Engineer: What is the target, and where is the binding site?

Analyst: It is subunit F of DNA-directed RNA polymerase from a Candidatus Lokiarchaeota archaeon, possibly just one domain of it. The site spans a strand near the N-terminus and neighbouring helices and loops.

Engineer: The target's sequence is MISFHKKIIDEEILTLAEVKKILDKRSDGDPEELSYLQKMTYNYVNDFSKLSLEDTLKFRDELMSEFDIPIEIATQMVNFRDLPEVIQELDIFFKKTSVRLSKEQKEKLLEVILKYKEKMEDFE

The starting design, an 88-residue minibinder, is GDDDDDEKKLQNLFWRLAALLDSDDDERRLPFAPIFRIRIYEDEDDDDGNPKVALSLYDFDGELAAEFYLDDGDDDLIDDVLSFIRSR

Predicted complex (target, then binder):
Amino acid sequence: MISFHKKIIDEEILTLAEVKKILDKRSDGDPEELSYLQKMTYNYVNDFSKLSLEDTLKFRDELMSEFDIPIEIATQMVNFRDLPEVIQELDIFFKKTSVRLSKEQKEKLLEVILKYKEKMEDFE
Amino acid sequence: GDDDDDEKKLQNLFWRLAALLDSDDDERRLPFAPIFRIRIYEDEDDDDGNPKVALSLYDFDGELAAEFYLDDGDDDLIDDVLSFIRSR
């Protein structure tokens, strides 16, 4: 529950790669600097962030610019560990949203997804 | 419940979220990963008066599931986070 005495100045949605970078910086030089919850989050994002920060941001930018996908949905898509490999699975992302893609747009979307899945497989 | 019980509840929440994201059952996989937001805020109860940074985790229904603070008076961290966010 947010305290009555806290005033939010700014907020931004983050990809897992961005969370990883923040926690990498926070823990620099002393892993015991992270609280227990921060450590659990760090372990989660290390396990699930499978692209470089640069590629993660490019992937999200392509989703948003090519298909007019809102940032919240695009961020969730790039955070998704087991991305679709077939066109029939794409509707999972848009089921409860206002996003509607033609068949041709879904084919192009799948091409973008498969491009970044290939980069995920090469990521070490 | 003591502190150990609270920690177990938070650990279970994160394991449940990780399991949900890694589900092999496509019909049960939610299309949405949890949403992380970074927040910059003022805490009027803090004598320092400096802006604070929190990381918030939202579940698939859009409800706040966890929030933790990254600040402990480290101005360099706060500046680095702000610079990082603004460089996007």

How does it sit on the target?

Analyst: It has no reliably predicted placement. All structures and binding changes here are computed, not measured. Each trial edits the parent, the best design so far, and is compared with it.

Engineer: Trial 1 makes A18R and L21M in the binder's first helix. What happens?

Analyst: It ranks better and becomes the parent. The binder now settles into a pose, with R18 lying against target Y44 and F48 and forming a salt bridge with target D47. M21 also meets F48. Arginine's long stem and charged tip plausibly suit aromatic rings beside an acid, though either edit could be responsible.

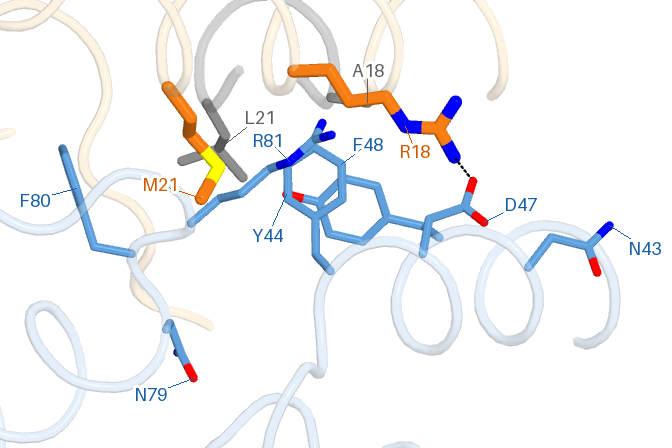
A18R and L21M near target Y44, D47 and F48, with old side chains gray, new ones orange and target residues blue. Here and below, any dashes link polar atoms that lie close in one sampled model; a bond that most other predictions lack is treated as absent in the text.

Engineer: Trial 2 pairs D45Y, in a loop, with S83G, in the second helix.

Analyst: It ranks about the same, so the parent stays. Binder D45 touches target F4, whereas tyrosine finds no lasting partner. Position 83 is off the interface either way.

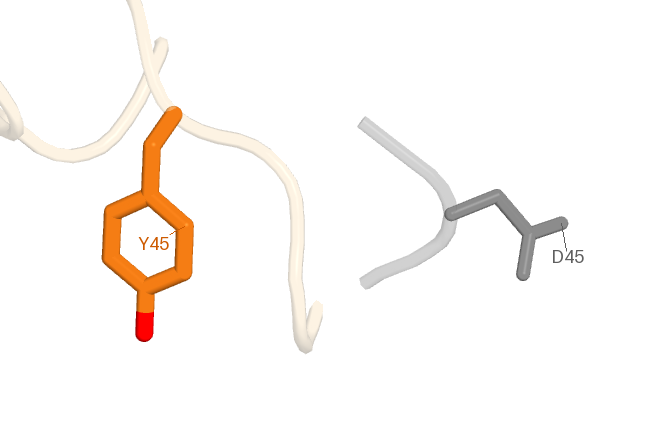
D45Y, with the old binder laid onto the new pose and no target residue close enough to draw.

Engineer: What about the loop edits A33Q and E44L in trial 3?

Analyst: The pair ranks higher and is carried forward. Binder A33 touches only target Q76. Glutamine reaches target L16, Y44 and N79, and hydrogen-bonds to Y44 and the backbone of Q76. Binder E44 meets only target H5, while leucine lies along F4, H5 and K6 and makes a backbone hydrogen bond with H5. Either change could explain the gain.

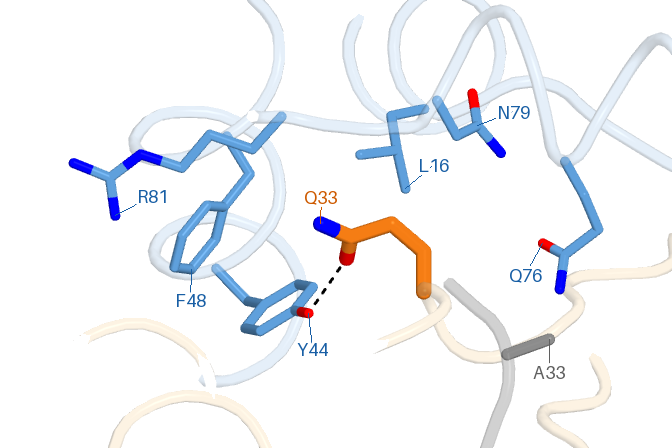
A33Q near target L16, Y44, Q76 and N79, with the old binder laid onto the new pose.

Engineer: Trial 4 tries Q33L with I38V, in the first strand.

Analyst: That ranks worse and is dropped. Binder L33 touches target Q76 and F80 but loses glutamine's hydrogen bonds. Binder V38 preserves isoleucine's backbone pairing with target E12 and its contact with L14, so position 33 is the likelier cause.

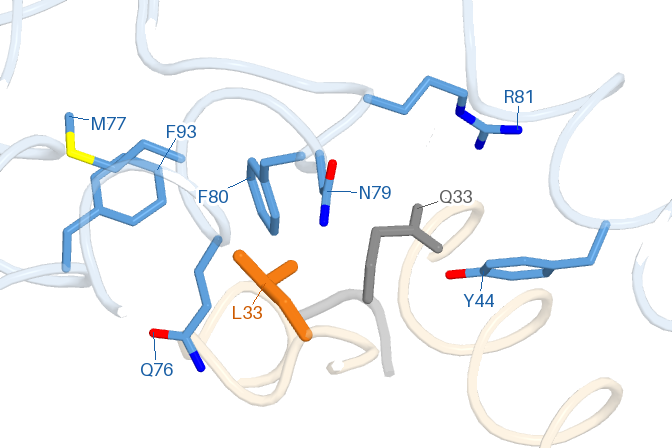
Q33L among target Y44, Q76, N79 and F80.

Engineer: And Q33I with Y41F, also in the first strand, in trial 5?

Analyst: The design ranks lower, and the parent stands. Binder F41 rests on target K6 and I8 just as tyrosine does. Binder I33 keeps the bond to target Q76's backbone but leaves Y44 for F80. Again, a side chain unable to hydrogen-bond may fit this partly polar spot less well.

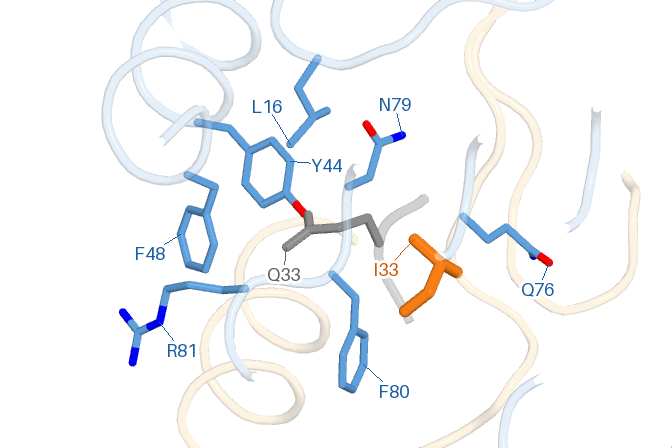
Q33I near target Y44, Q76, N79 and F80.

Engineer: Trial 6 combines R18A with the loop edit F32A.

Analyst: It ranks far worse, and neither is kept. Losing binder R18 removes the salt bridge to target D47 and contact with Y44 and F48. Losing binder F32 uncovers target Q76, F80 and F93. Neither alanine holds a contact, and binder Q33 slips off target Y44. The blame cannot be divided here.

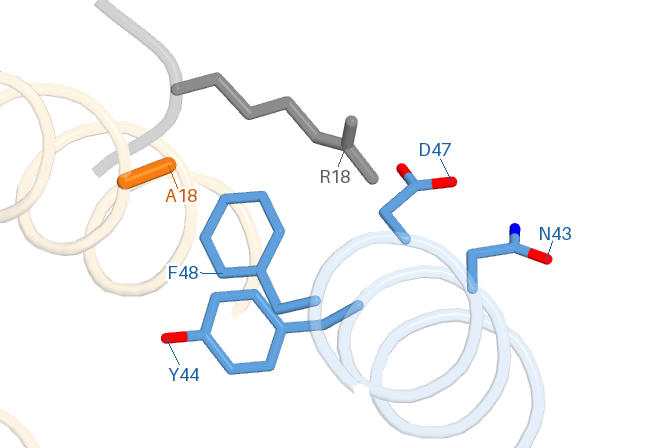
R18A beside target Y44, D47 and F48.

Engineer: Trial 7 makes F14M in the first helix, F36L in the first strand and V81I in the second helix.

Analyst: This ranks far lower, so the parent remains. The binder can no longer be placed with confidence. In the parent, binder F14 covers target M40, T41 and Y44, binder F36 sits among target L16, V19, T41 and V45, and binder V81 touches target I22. Removing both rings may undermine a largely hydrophobic core, but no edit is isolated.

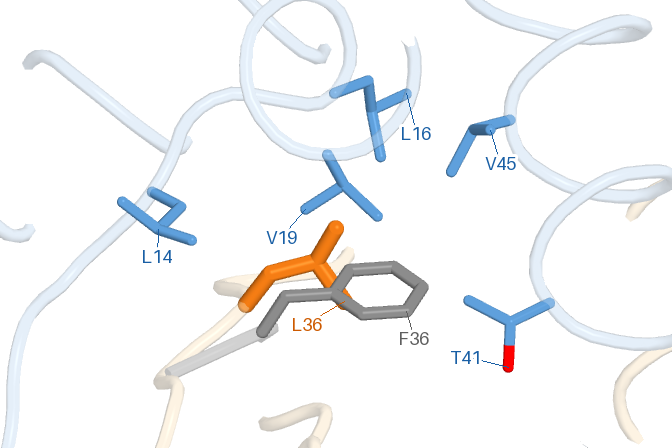
F36L among target L14, L16, V19, T41 and V45.

Engineer: Trial 8 is L17A alone, in the first helix.

Analyst: It ranks better, giving a new parent. Both leucine and alanine touch target Y44. With alanine, binder F36 also reaches that ring, and binder R88 gains a salt bridge to target E12. A smaller side chain may let its neighbours settle closer.

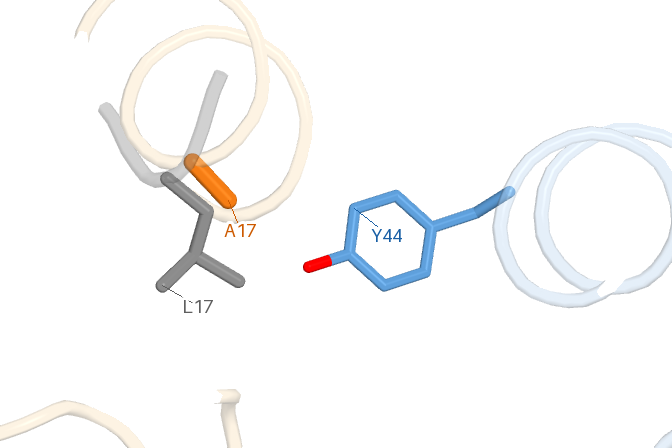
L17A next to target Y44.

Engineer: How do F14L and the third-strand edit D71T fare in trial 9?

Analyst: They rank worse and are set aside. Binder L14 retains target M40 and Y44 but loses T41. Binder D71 only grazes target R26, and threonine has no partner. The lost phenylalanine ring therefore seems the likelier cause.

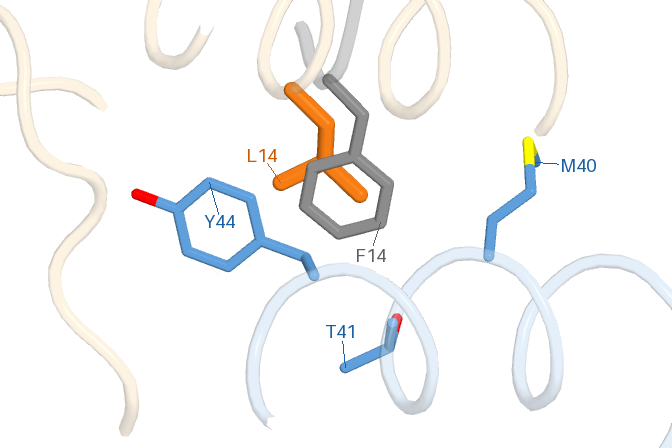
F14L facing target M40, T41 and Y44.

Engineer: Trial 10 brings F36M and, in the third strand, F68Y.

Analyst: The ranking is essentially unchanged, as is the parent. Binder M36 keeps phenylalanine's hydrophobic neighbours and its backbone pairing with target L14, suggesting that a long, flexible side chain can fill this pocket. Binder Y68 stays against target L37 and Q38, and hydrogen-bonds to T41 where phenylalanine merely touches it.

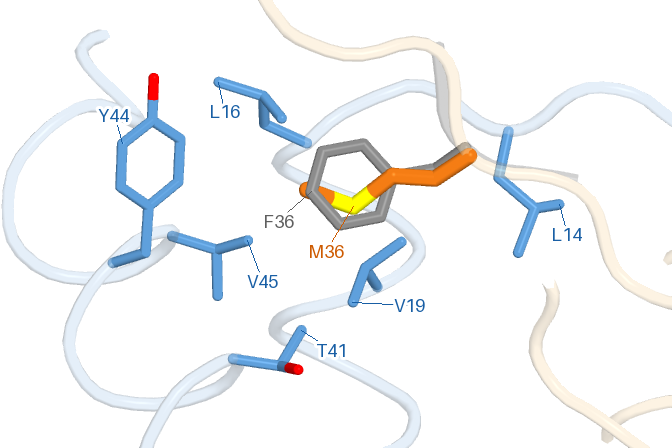
F36M surrounded by target L14, L16, V19, T41, Y44 and V45.

Engineer: Trial 11 has E7N in the first helix, L44N, and L70F in the third strand.

Analyst: The combination ranks lower and is discarded. Binder N7 still meets target Y36 and L37, and binder F70 still meets target I22. Binder N44, however, loses leucine's hold on target H5 and K6, backbone bond included. That loosened loop is the clearest suspect.

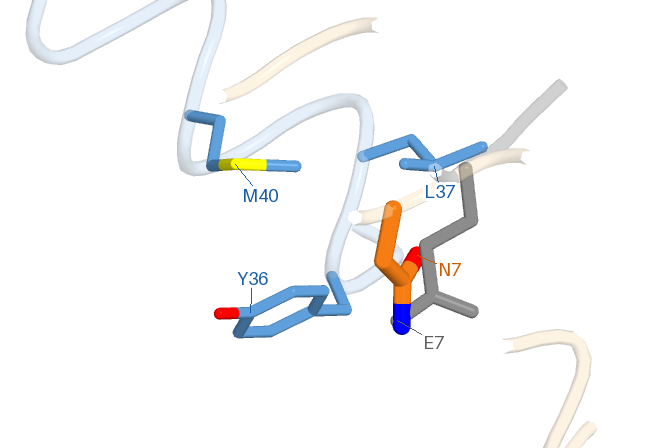
E7N near target Y36, L37 and M40.

Engineer: What comes of the loop edits R29A and F32A in trial 12?

Analyst: They rank level with the parent, which stays. Binder R29 has no stable partner, while A29 reaches target I92, K95 and K96. Binder F32 only brushes target F80 in this parent, and alanine rests against it. The loop seems adaptable. This hints that R18A drives the drop in trial 6, although the parents differ and R29A may compensate.

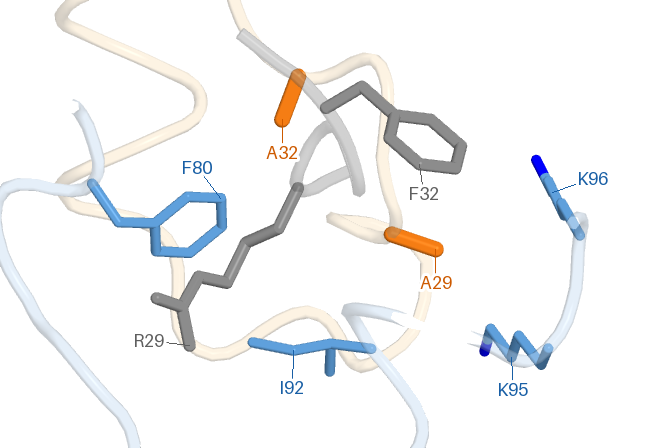
R29A and F32A near target F80, I92, K95 and K96, with the old binder laid onto the new pose.

Engineer: Trial 13 tests A17Y and L44H.

Analyst: It ranks worse, so both are left behind. Binder Y17 adds target F48 to its Y44 contact, but may crowd a position where alanine outranks leucine. Binder H44 only skims target H5, losing K6 and the backbone bond. Either could be costly.

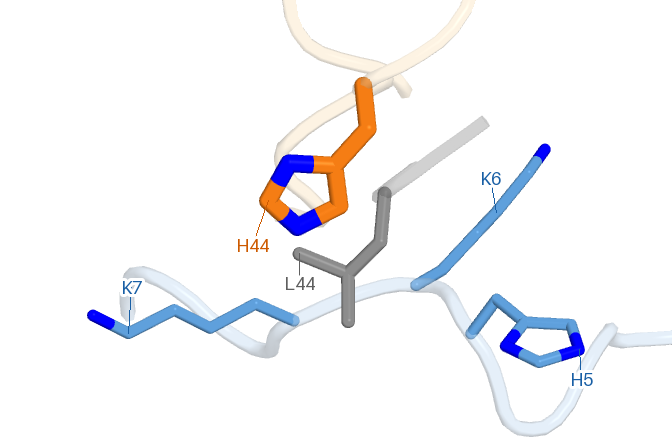
L44H beside target H5, K6 and K7.

Engineer: Trial 14 joins F36G and F68Y with R88T, at the C-terminus.

Analyst: The result ranks far lower and is not kept. Binder G36 still pairs with target L14's backbone but empties the hydrophobic pocket. Binder T88 gives up arginine's salt bridges to target E12 and E18. Binder Y68 again hydrogen-bonds to target T41 and is tolerated in trial 10, so suspicion falls on the other two.

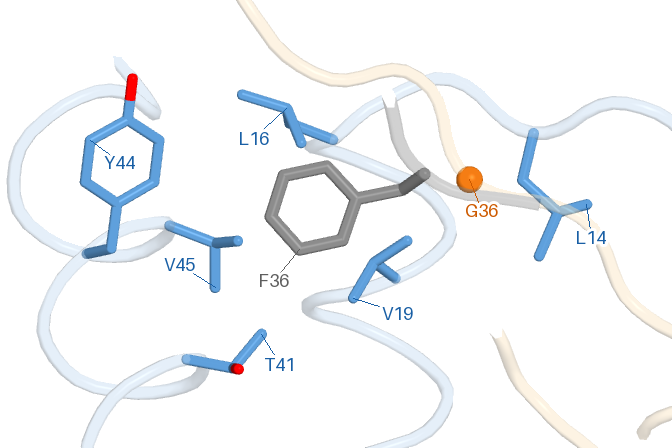
F36G amid target L14, L16, V19, T41, Y44 and V45.

Engineer: In trial 15, the edits are Q11E, in the first helix, and Q33Y.

Analyst: The design ranks no differently, and the parent holds. Binder E11 keeps glutamine's hydrogen bond to target Y36 and its contact with M40. Binder Q33 touches only target N79 in this parent, and tyrosine just brushes target Y44. There may be less to lose at position 33 than in trials 4 and 5.

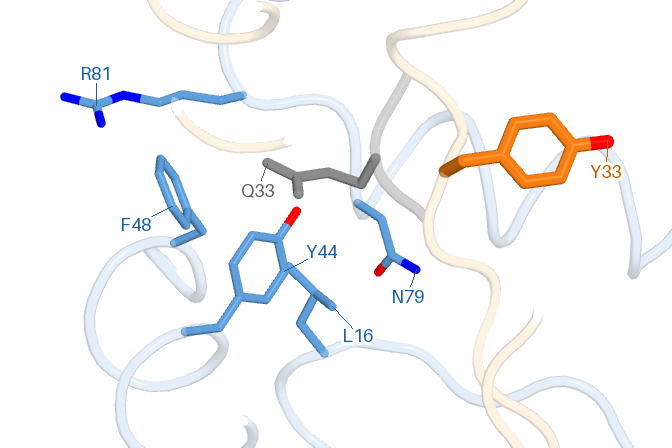
Q33Y near target L16, Y44, F48 and N79.

Engineer: Trial 16 makes I35V in the first strand and F84L in the second helix.

Analyst: It ranks about equal, so nothing is carried forward. Binder V35 meets target I13 as isoleucine does. Binder L84 keeps target E18 but loses K21 and L53. The contacts do not explain why that costs so little.

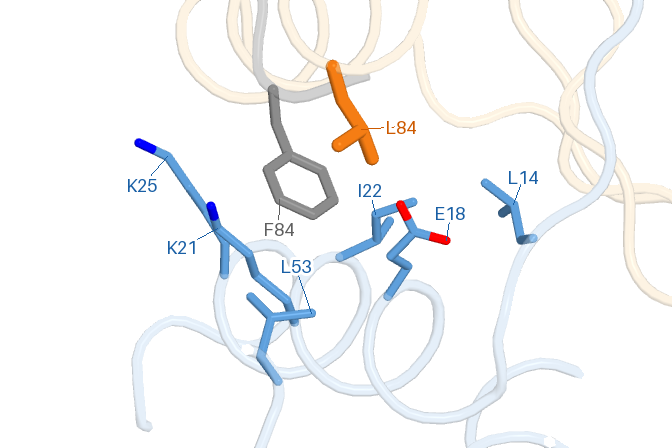
F84L near target E18, K21, I22 and L53.

Engineer: Trial 17 combines M21A with A66V and L70V, both in the third strand.

Analyst: Together they rank higher and become the parent. Binder A21 keeps target F48 but releases R81, and position 66 stays off the interface. Binder V70 retains leucine's contact with target I22 and adds a backbone hydrogen bond to R26, while binder D76 gains one to target K25. Smaller side chains may allow a closer fit, but no edit earns the credit alone.

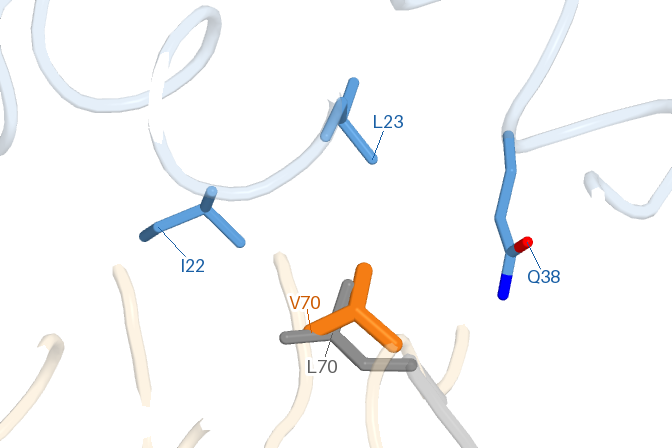
L70V beside target I22, L23 and Q38.

Engineer: Which design is best overall?

Analyst: That one, carrying L17A, A18R, L21A, A33Q, E44L, A66V and L70V. It ranks far better than the start and has a confidently predicted interface. Its sequence is GDDDDDEKKLQNLFWRARALADSDDDERRLPFQPIFRIRIYEDLDDDDGNPKVALSLYDFDGELAVEFYVDDGDDDLIDDVLSFIRSR

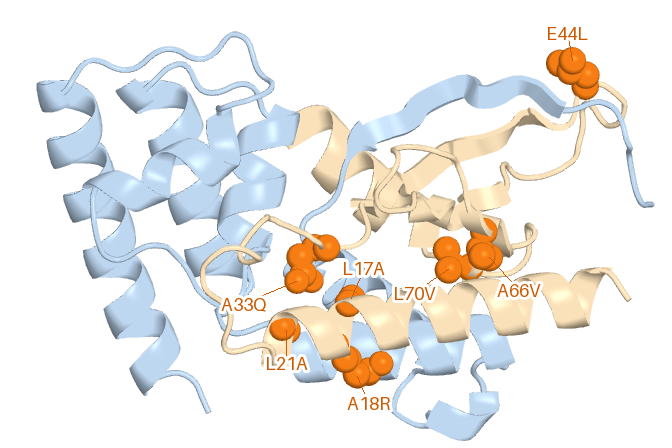
The final complex, with the target pale blue, the binder pale orange and side chains that differ from the start as orange spheres.

Engineer: What does this target want from a binder?

Analyst: The predictions favor a strand that pairs with the target's backbone from H5 to L14, here through binder positions 36, 38, 40, 42 and 44. Leucine at 44 holds that pairing, whereas asparagine and histidine lose it.

They also favor a filled hydrophobic core: phenylalanine or methionine at binder 36 against target L16, V19 and V45, phenylalanine at binder 14 over target M40, T41 and Y44, and an aromatic at binder 68 beside target L37. Around it, binder R18 and R88 complement target D47 and E12, while binder D75 and D80 pair with target R26 and K25.

Alanine at binder 17 has the most direct support, and small residues at 21 and 70 fit the best design. The predictions argue against bulk at 17, leucine or isoleucine at 33, shrinking the core side chains, and removing either anchoring arginine, though most of that evidence comes from combined edits.